Scientist: What surface of the target does the binder cover?

Colleague: A mostly helical face of a DUF1476 domain-containing protein from Micavibrio aeruginosavorus, where a hydrophobic patch lies among charged side chains. The structures and binding effects we discuss are all computed predictions, not measurements.

Scientist: The target sequence is: MSNINDREKAFETKYALDQEVMFRIEARAAKLFGLWLAEQAGMSSEDASKYAAGVVSANLDEPGFEDVKRAVRPLIAEKSLPVTEHMMDTQIDHFMEIARVQITEEKK

The starting design, a 67-residue minibinder with three helices, is: QAELERRLTRILANSPEFLDAYKEYVEERRRERGGDLSEEEEREIFEEFLRPLRRKYILLIERRRSQ

Folding the sequences together gives this model.
Amino acid sequence: MSNINDREKAFETKYALDQEVMFRIEARAAKLFGLWLAEQAGMSSEDASKYAAGVVSANLDEPGFEDVKRAVRPLIAEKSLPVTEHMMDTQIDHFMEIARVQITEEKK
Amino acid sequence: QAELERRLTRILANSPEFLDAYKEYVEERRRERGGDLSEEEEREIFEEFLRPLRRKYILLIERRRSQ
């Protein structure tokens, strides 16, 4: 119990070494989320890829996905997509887990 | 500092998602300007793209240090 701060420091040191991995994980999750939303909007494969790249760019400003959600709301409104705020949060969590597994396997 | 720039360069080079995002960012800027970009314009666009990523990375480092 007295060493719990030491364990957290060791975890944070290890985590800081993986900061680059975390940026990749978030970027991939943003890409996957953008592709999913583009499919909801009926975009072609080419247009979906371009849209997803824009969603990745929106994710750059701060940790988390608030900027991404803000960036995609116009598409949801213009196409009247049946996508709620809860659905966005659920899909983002889902794609974060997928991205974490994928990036971790690629790092090996 | 120089280590920060090396790490950001490595993140960009090792992330197809960031590379694709940068490619589309440049292409859209090219369309807005109606054609080819000068080397100076490309450098400006690269800095515009990189600035939020650099800022985000600095904020994460600062939060780790303050803990």

What happens with the binder edit Lys56Val?

Colleague: It scores below the start. Lys56, on the binder's third helix, lies against target Phe23, Glu62 and Pro63, forms a salt bridge with Glu26 and hydrogen-bonds to the Asn59 backbone. Valine has neither the reach nor the charge for that, which probably explains the drop, though the mutant's placement is too uncertain to read new contacts.

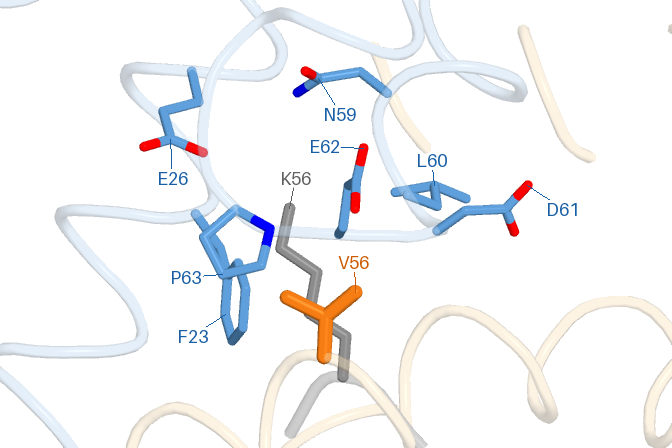
Lys56Val near target Phe23, Glu26 and Asn59, with the old side chain gray, the new one orange and target residues blue. Throughout, dashed lines are the polar contacts of just the one model drawn; the discussion ignores those that don't recur across predictions.

Scientist: And Ile61Glu, on the same helix?

Colleague: Predicted binding is improved, so this becomes the running best. Ile61 has no lasting target contact, and the glutamate only grazes target Gln19. Nearby, the backbone of binder Tyr57 gains a hydrogen bond to Gln19, and binder Arg64 settles against target Glu12. The benefit may be indirect, through how the helix sits.

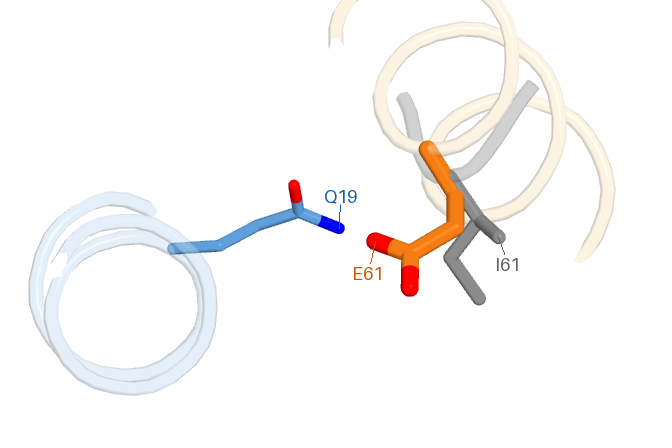
Ile61Glu beside target Gln19.

Scientist: What about Phe18Asn + Gln67Phe?

Colleague: That ranks far lower than the running best, with no reliable bound arrangement. Phe18, on the second helix, covers target Phe23, Ala27, Val56 and Leu60, while Gln67 at the binder's tip has no steady partner. A small polar asparagine on that hydrophobic patch is the likelier cause, but the edits aren't separated.

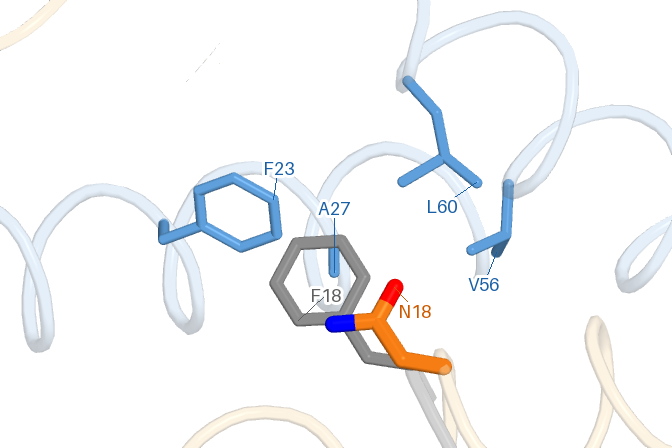
Phe18Asn with target Phe23, Ala27, Val56 and Leu60.

Scientist: How does Phe49His fare?

Colleague: The calculation disfavors it. Phe49, on the third helix, rests on target Leu60. Histidine keeps a ring, but a smaller, more polar one that presumably suits a leucine less well. The model can't place this mutant with confidence.

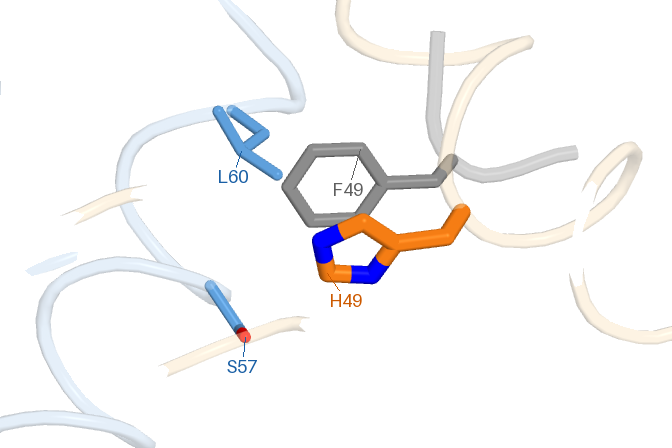
Phe49His near target Ser57 and Leu60.

Scientist: And Arg64Tyr?

Colleague: It scores below the running best. Arg64, late in the third helix, forms a salt bridge with target Glu12. Tyrosine lies against target Met22 instead, and binder Tyr57 loses its backbone bond to Gln19. The new packing apparently doesn't repay the lost polar contacts.

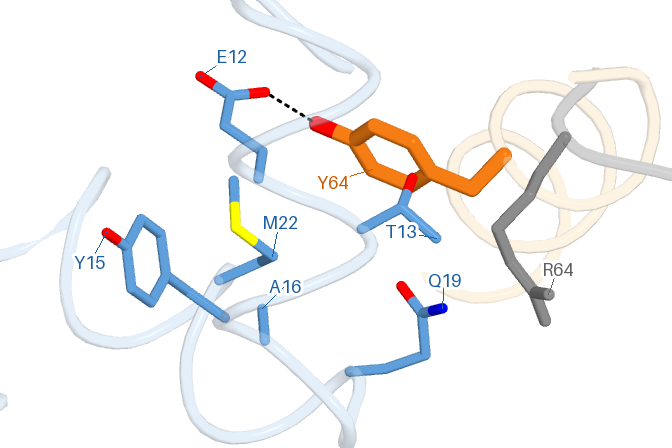
Arg64Tyr with target Glu12, Gln19 and Met22.

Scientist: What does Glu24Asn + Phe49Leu do?

Colleague: Predicted binding is greatly reduced, and the complex is too uncertain to give new contacts. Glu24, on the second helix, leans on target Lys50 and Ala53, and Phe49 on target Leu60. Both replacements are smaller and may fall short of their partners; either could be responsible.

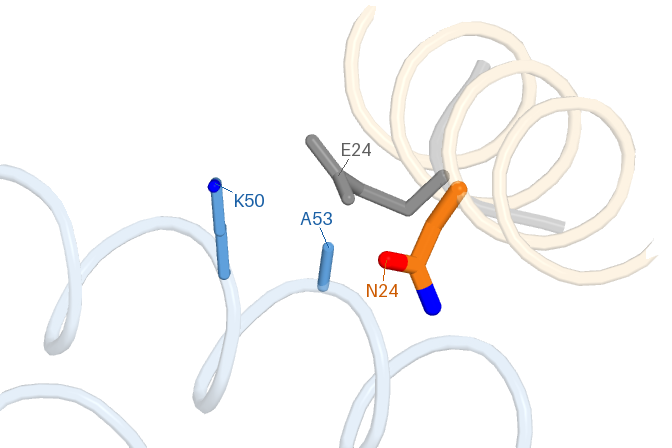
Glu24Asn, laid onto the earlier design's pose, near target Lys50 and Ala53.

Scientist: Take Glu17Tyr + Lys56Arg + Glu61Ile.

Colleague: This mutant ranks far lower and has no dependable pose. It removes the salt bridge from Glu17, on the second helix, to target Arg28, and undoes the helpful edit at binder position 61. Arginine keeps Lys56's charge, but its broad tip may fit poorly between target Glu26 and the Asn59 and Glu62 backbone. The blame can't be divided.

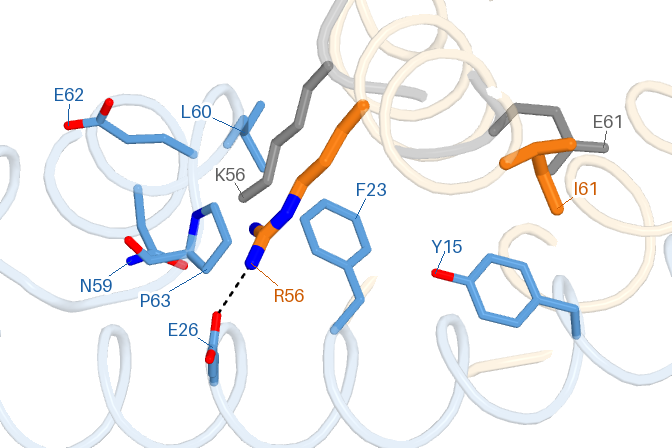
Lys56Arg + Glu61Ile with target Phe23, Glu26, Asn59 and Glu62.

Scientist: And Glu17Pro + Phe49Val?

Colleague: Strongly disfavored by the calculation, with no clear docking. Besides pairing with target Arg28, Glu17 lies along Ala27, Lys31 and Val56. Proline gives up the charge and constrains the backbone, while valine offers target Leu60 much less surface than Phe49 does. Both could hurt.

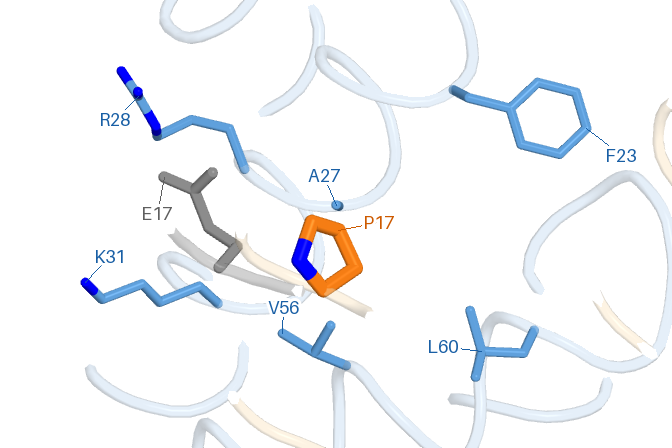
Glu17Pro, laid onto the earlier design's pose, near target Ala27, Arg28 and Lys31.

Scientist: What about Ser15Asp + Glu24Gln?

Colleague: It scores far above the running best and replaces it. Ser15, in the loop after the first helix, only brushes target Arg24 and Ala27; aspartate forms a salt bridge with Arg24. Binder Gln24 trades the glutamate's packing for a hydrogen bond to the target Lys50 backbone, which its amide can donate.

The binder also shifts. Its Leu8 meets target Phe23, and its Ile11 and Phe18 meet Arg24, while its Phe18 and Ala21 leave Val56 and its Asp20 loses a salt bridge to Lys31. The new charge pair is an appealing explanation, but neither edit is tested alone.

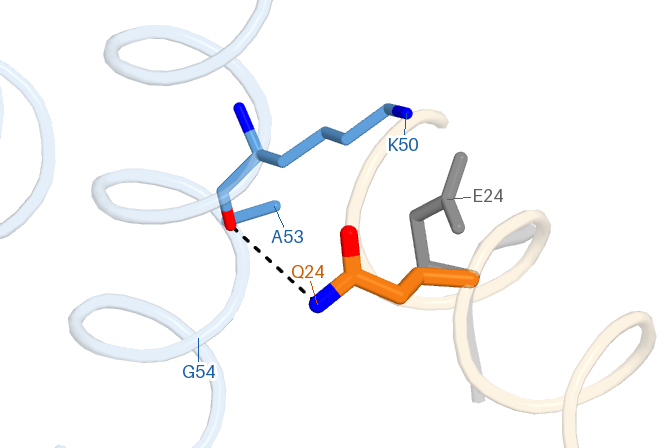
Glu24Gln beside target Lys50, Ala53 and Gly54.

Scientist: How does Leu53Phe + Arg63Pro compare?

Colleague: Far below the running best, without a trustworthy pose. Both sit on the third helix. Leu53 touches target Phe23 and Leu60, where a rigid ring might crowd. Arg63 contacts target Asn5, Glu8 and Lys9 and pairs with Glu26. Proline removes that charge and probably disrupts the helix too.

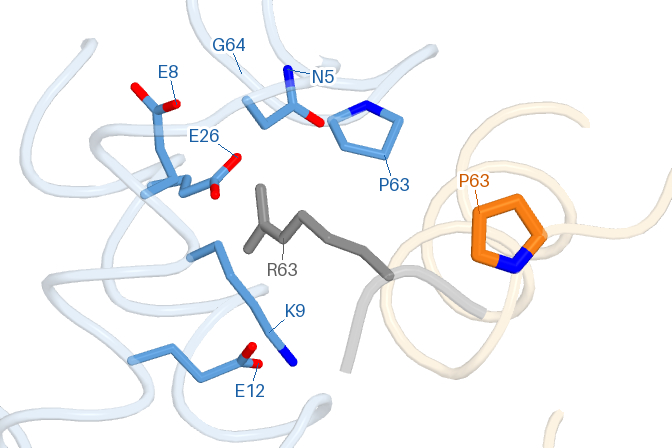
Arg63Pro, laid onto the earlier design's pose, near target Asn5, Glu8, Lys9 and Glu26.

Scientist: And Arg7Lys + Glu17Asp + Phe18Gln?

Colleague: Predicted binding is sharply reduced. On the first helix, Lys7 fails to keep Arg7's salt bridge to target Glu20. Asp17 pairs with both target Arg28 and Lys31, but Gln18 touches only Ala27, where phenylalanine also covers Phe23, Arg24 and Leu60. Binder Asp15 loses its bridge to Arg24 as well. Lost hydrophobic cover is a plausible cause, though not an isolated one.

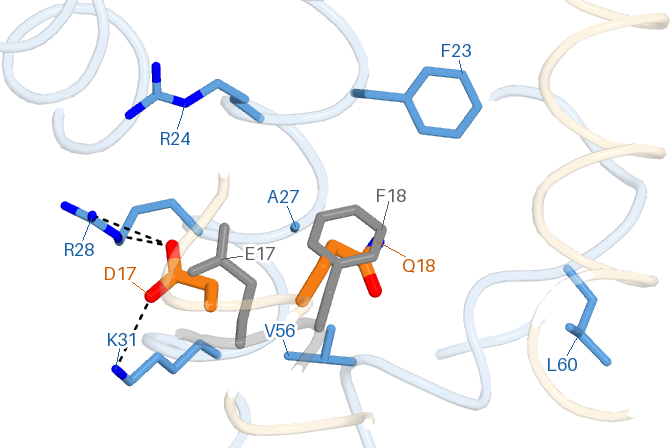
Glu17Asp + Phe18Gln with target Phe23, Ala27, Arg28 and Lys31.

Scientist: What comes of Asp20His + Lys56Arg + Tyr57Arg?

Colleague: It ranks much lower, and its position on the target is unresolved. Binder Asp20 now only skims target Lys31 and Ala53, so the other edits look more consequential. Lys56 is fitted among target Phe23, Glu26 and the stretch from Asn59 to Pro63, and Tyr57 lies on Gln19 and Glu20. Arginines might suit this acidic area in charge but not in shape.

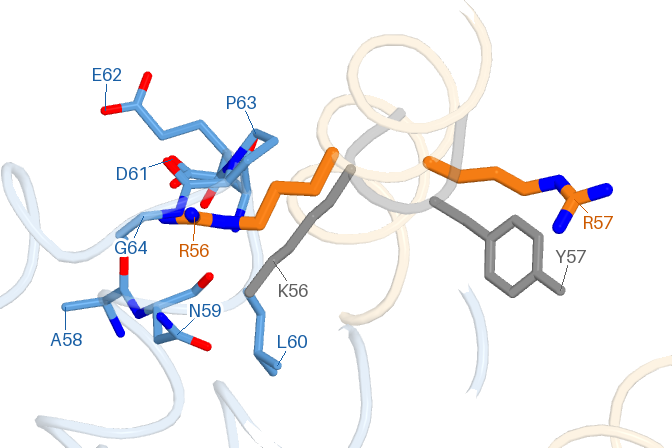
Lys56Arg + Tyr57Arg, laid onto the earlier design's pose, near target Asn59, Glu62 and Pro63.

Scientist: And Glu17Asp + Pro52Arg + Leu53Met?

Colleague: The calculation favors it, and it becomes the running best. Asp17 packs less widely than glutamate but adds a salt bridge to target Lys31 alongside the one to Arg28. On the third helix, Pro52 merely rests against target Asp61; arginine pairs with that acid, hydrogen-bonds to Ser57 and lies over Leu60. Met53 keeps leucine's contacts with target Phe23 and Leu60.

The added charge pairs may outweigh some lost packing, such as binder Phe18 on target Leu60, but the credit is shared. It also suggests Glu17Asp wasn't the main problem in the earlier mutant.

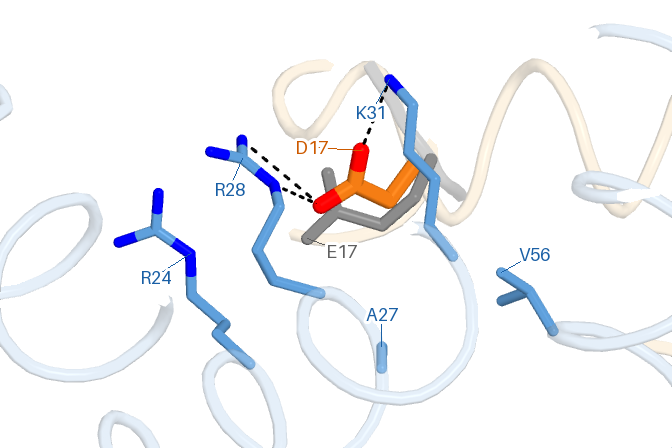
Glu17Asp beside target Arg28 and Lys31.

Scientist: What about Ile11His + Asp17Gln + Phe18Tyr?

Colleague: That scores below the running best, despite new hydrogen bonds. His11, on the first helix, keeps isoleucine's packing partners and bonds to target Glu20, while Tyr18 bonds to the Phe23 backbone. But Gln17 swaps the salt bridges to target Arg28 and Lys31 for a hydrogen bond to Arg28, and binder Arg7 and Arg10 lose their bridges to Glu20. Neutral bonds seem a poor exchange for those charge pairs.

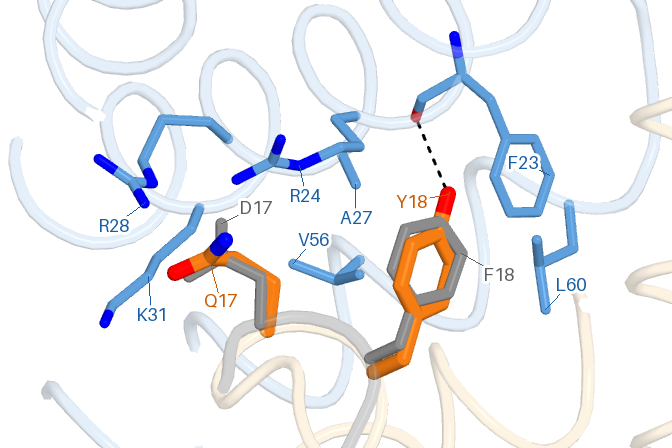
Asp17Gln + Phe18Tyr with target Phe23, Arg28 and Lys31.

Scientist: And Leu19Met + Arg43Gln?

Colleague: Predicted binding is essentially unchanged, and the running best stays. These positions, on the second and third helices, have no persistent target contact before or after.

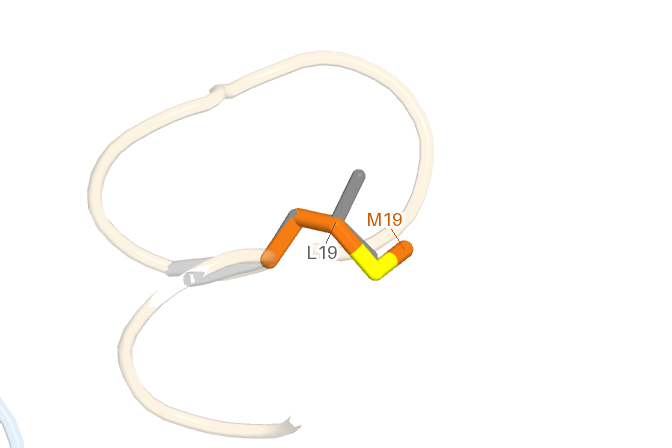
Leu19Met, with no target residue close enough to be drawn.

Scientist: How about Glu40Ala + Ser66Asn?

Colleague: It ranks about level, so neither edit is kept. Binder position 40, on the third helix, stays clear of the target. Position 66, in the tail, bonds to target Lys9 through its own backbone, which asparagine does just as serine does.

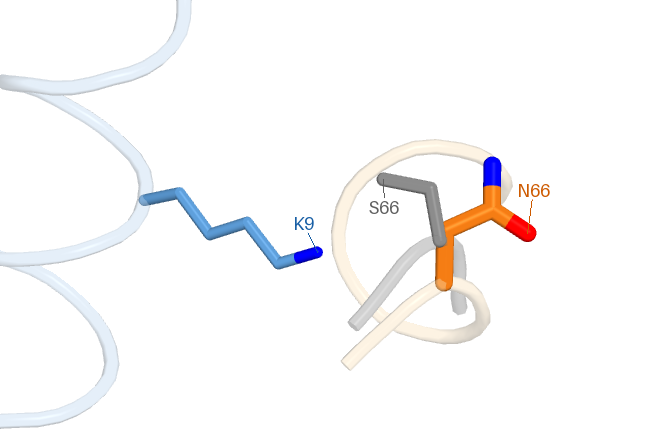
Ser66Asn beside target Lys9.

Scientist: And Glu40Ala + Leu59Met?

Colleague: The calculation shows no real preference, so the running best stands. Ala40 again touches nothing on the target, and Met59, on the third helix, lies on target Glu62 and Pro63 as leucine does. Binder Arg55 loses a hydrogen bond to the target Asp61 backbone at no apparent cost.

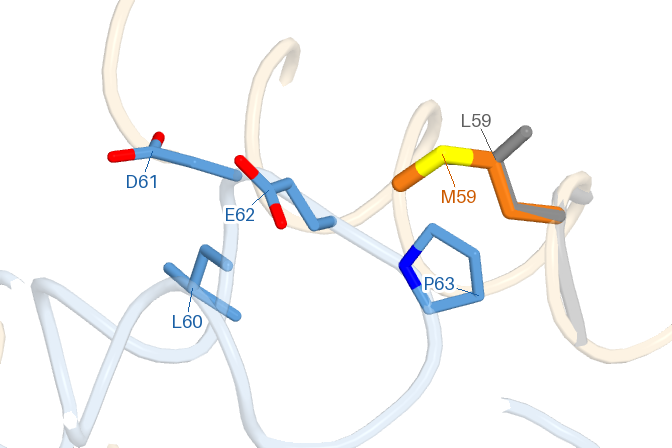
Leu59Met with target Glu62 and Pro63.

Scientist: What does Glu3Ala + Phe18Leu give?

Colleague: About the same predicted binding, and it isn't carried forward. Binder position 3 has no steady target contact either way. Leu18 gives up target Arg24 but still covers Phe23 and Ala27, suggesting that hydrophobic bulk matters more here than aromaticity. Binder Arg7 parts from target Glu20, and Leu8 from Phe23, without an evident penalty.

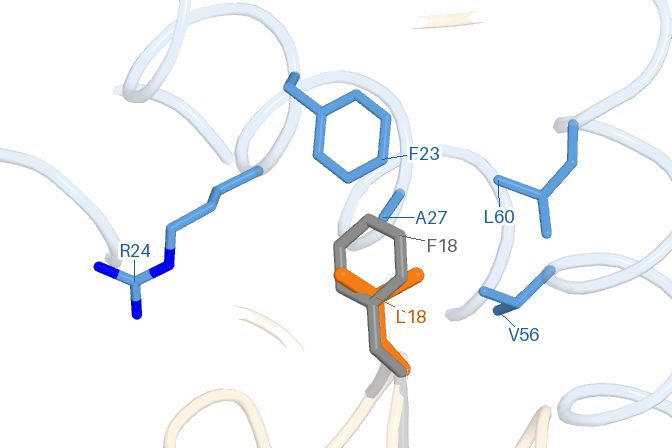
Phe18Leu with target Phe23, Arg24 and Ala27.

Scientist: And Ala21Val + Arg63Glu?

Colleague: It scores far below the running best. Val21, on the second helix, keeps alanine's contacts with target Val56 and Ser57 and adds Ala53. Glu63 hydrogen-bonds to target Asn5 and Lys9 but loses arginine's salt bridges to Glu12 and Glu26. Placing an acid among acids is the likely cost, although valine's bulk may contribute: binder Gln24 slips off target Ala53, and Arg52 off Leu60.

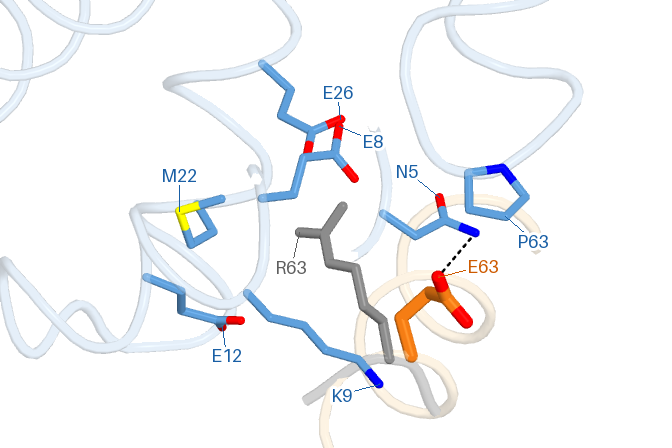
Arg63Glu with target Asn5, Lys9, Glu12 and Glu26.

Scientist: Which design is best overall?

Colleague: The one carrying Ser15Asp + Glu17Asp + Glu24Gln + Pro52Arg + Leu53Met + Ile61Glu. It ranks far higher than the start, with a confidently predicted interface.

Its sequence is: QAELERRLTRILANDPDFLDAYKQYVEERRRERGGDLSEEEEREIFEEFLRRMRRKYILLEERRRSQ

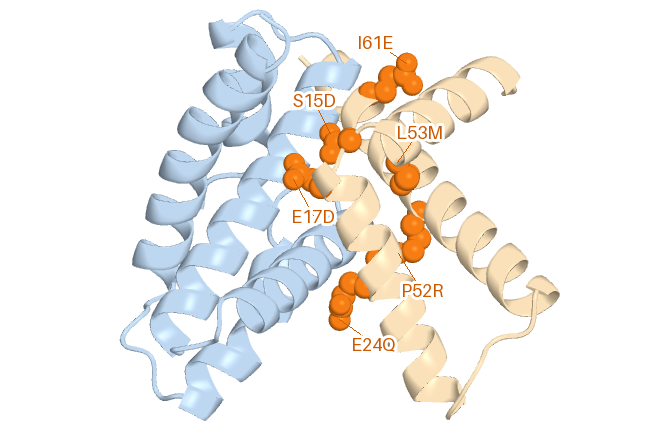
The final complex, target pale blue and binder pale orange, with side chains that differ from the start as orange spheres.

Scientist: So what does this target want from a binder?

Colleague: The predictions favor a hydrophobic center over target Phe23, Ala27 and Leu60, supplied by phenylalanine or leucine at binder position 18, phenylalanine at 49 and a flexible nonpolar chain such as methionine at 53.

Around it, they favor matched charges. Binder aspartates at 15 and 17 face target Arg24, Arg28 and Lys31. Binder Lys56 reaches target Glu26 and the nearby backbone, while arginines at 52, 63 and 64 meet target Asp61, Glu26 and Glu12. Binder Gln24 and Glu61 belong to the favored design too, though their roles are less clear.

They argue against valine at binder position 56, histidine at 49 and tyrosine at 64. With less certainty, because the edits come in groups, avoid polar residues at 18, smaller ones at 49, arginine at 56, loss of the acid at 17, and proline or an acid at 63.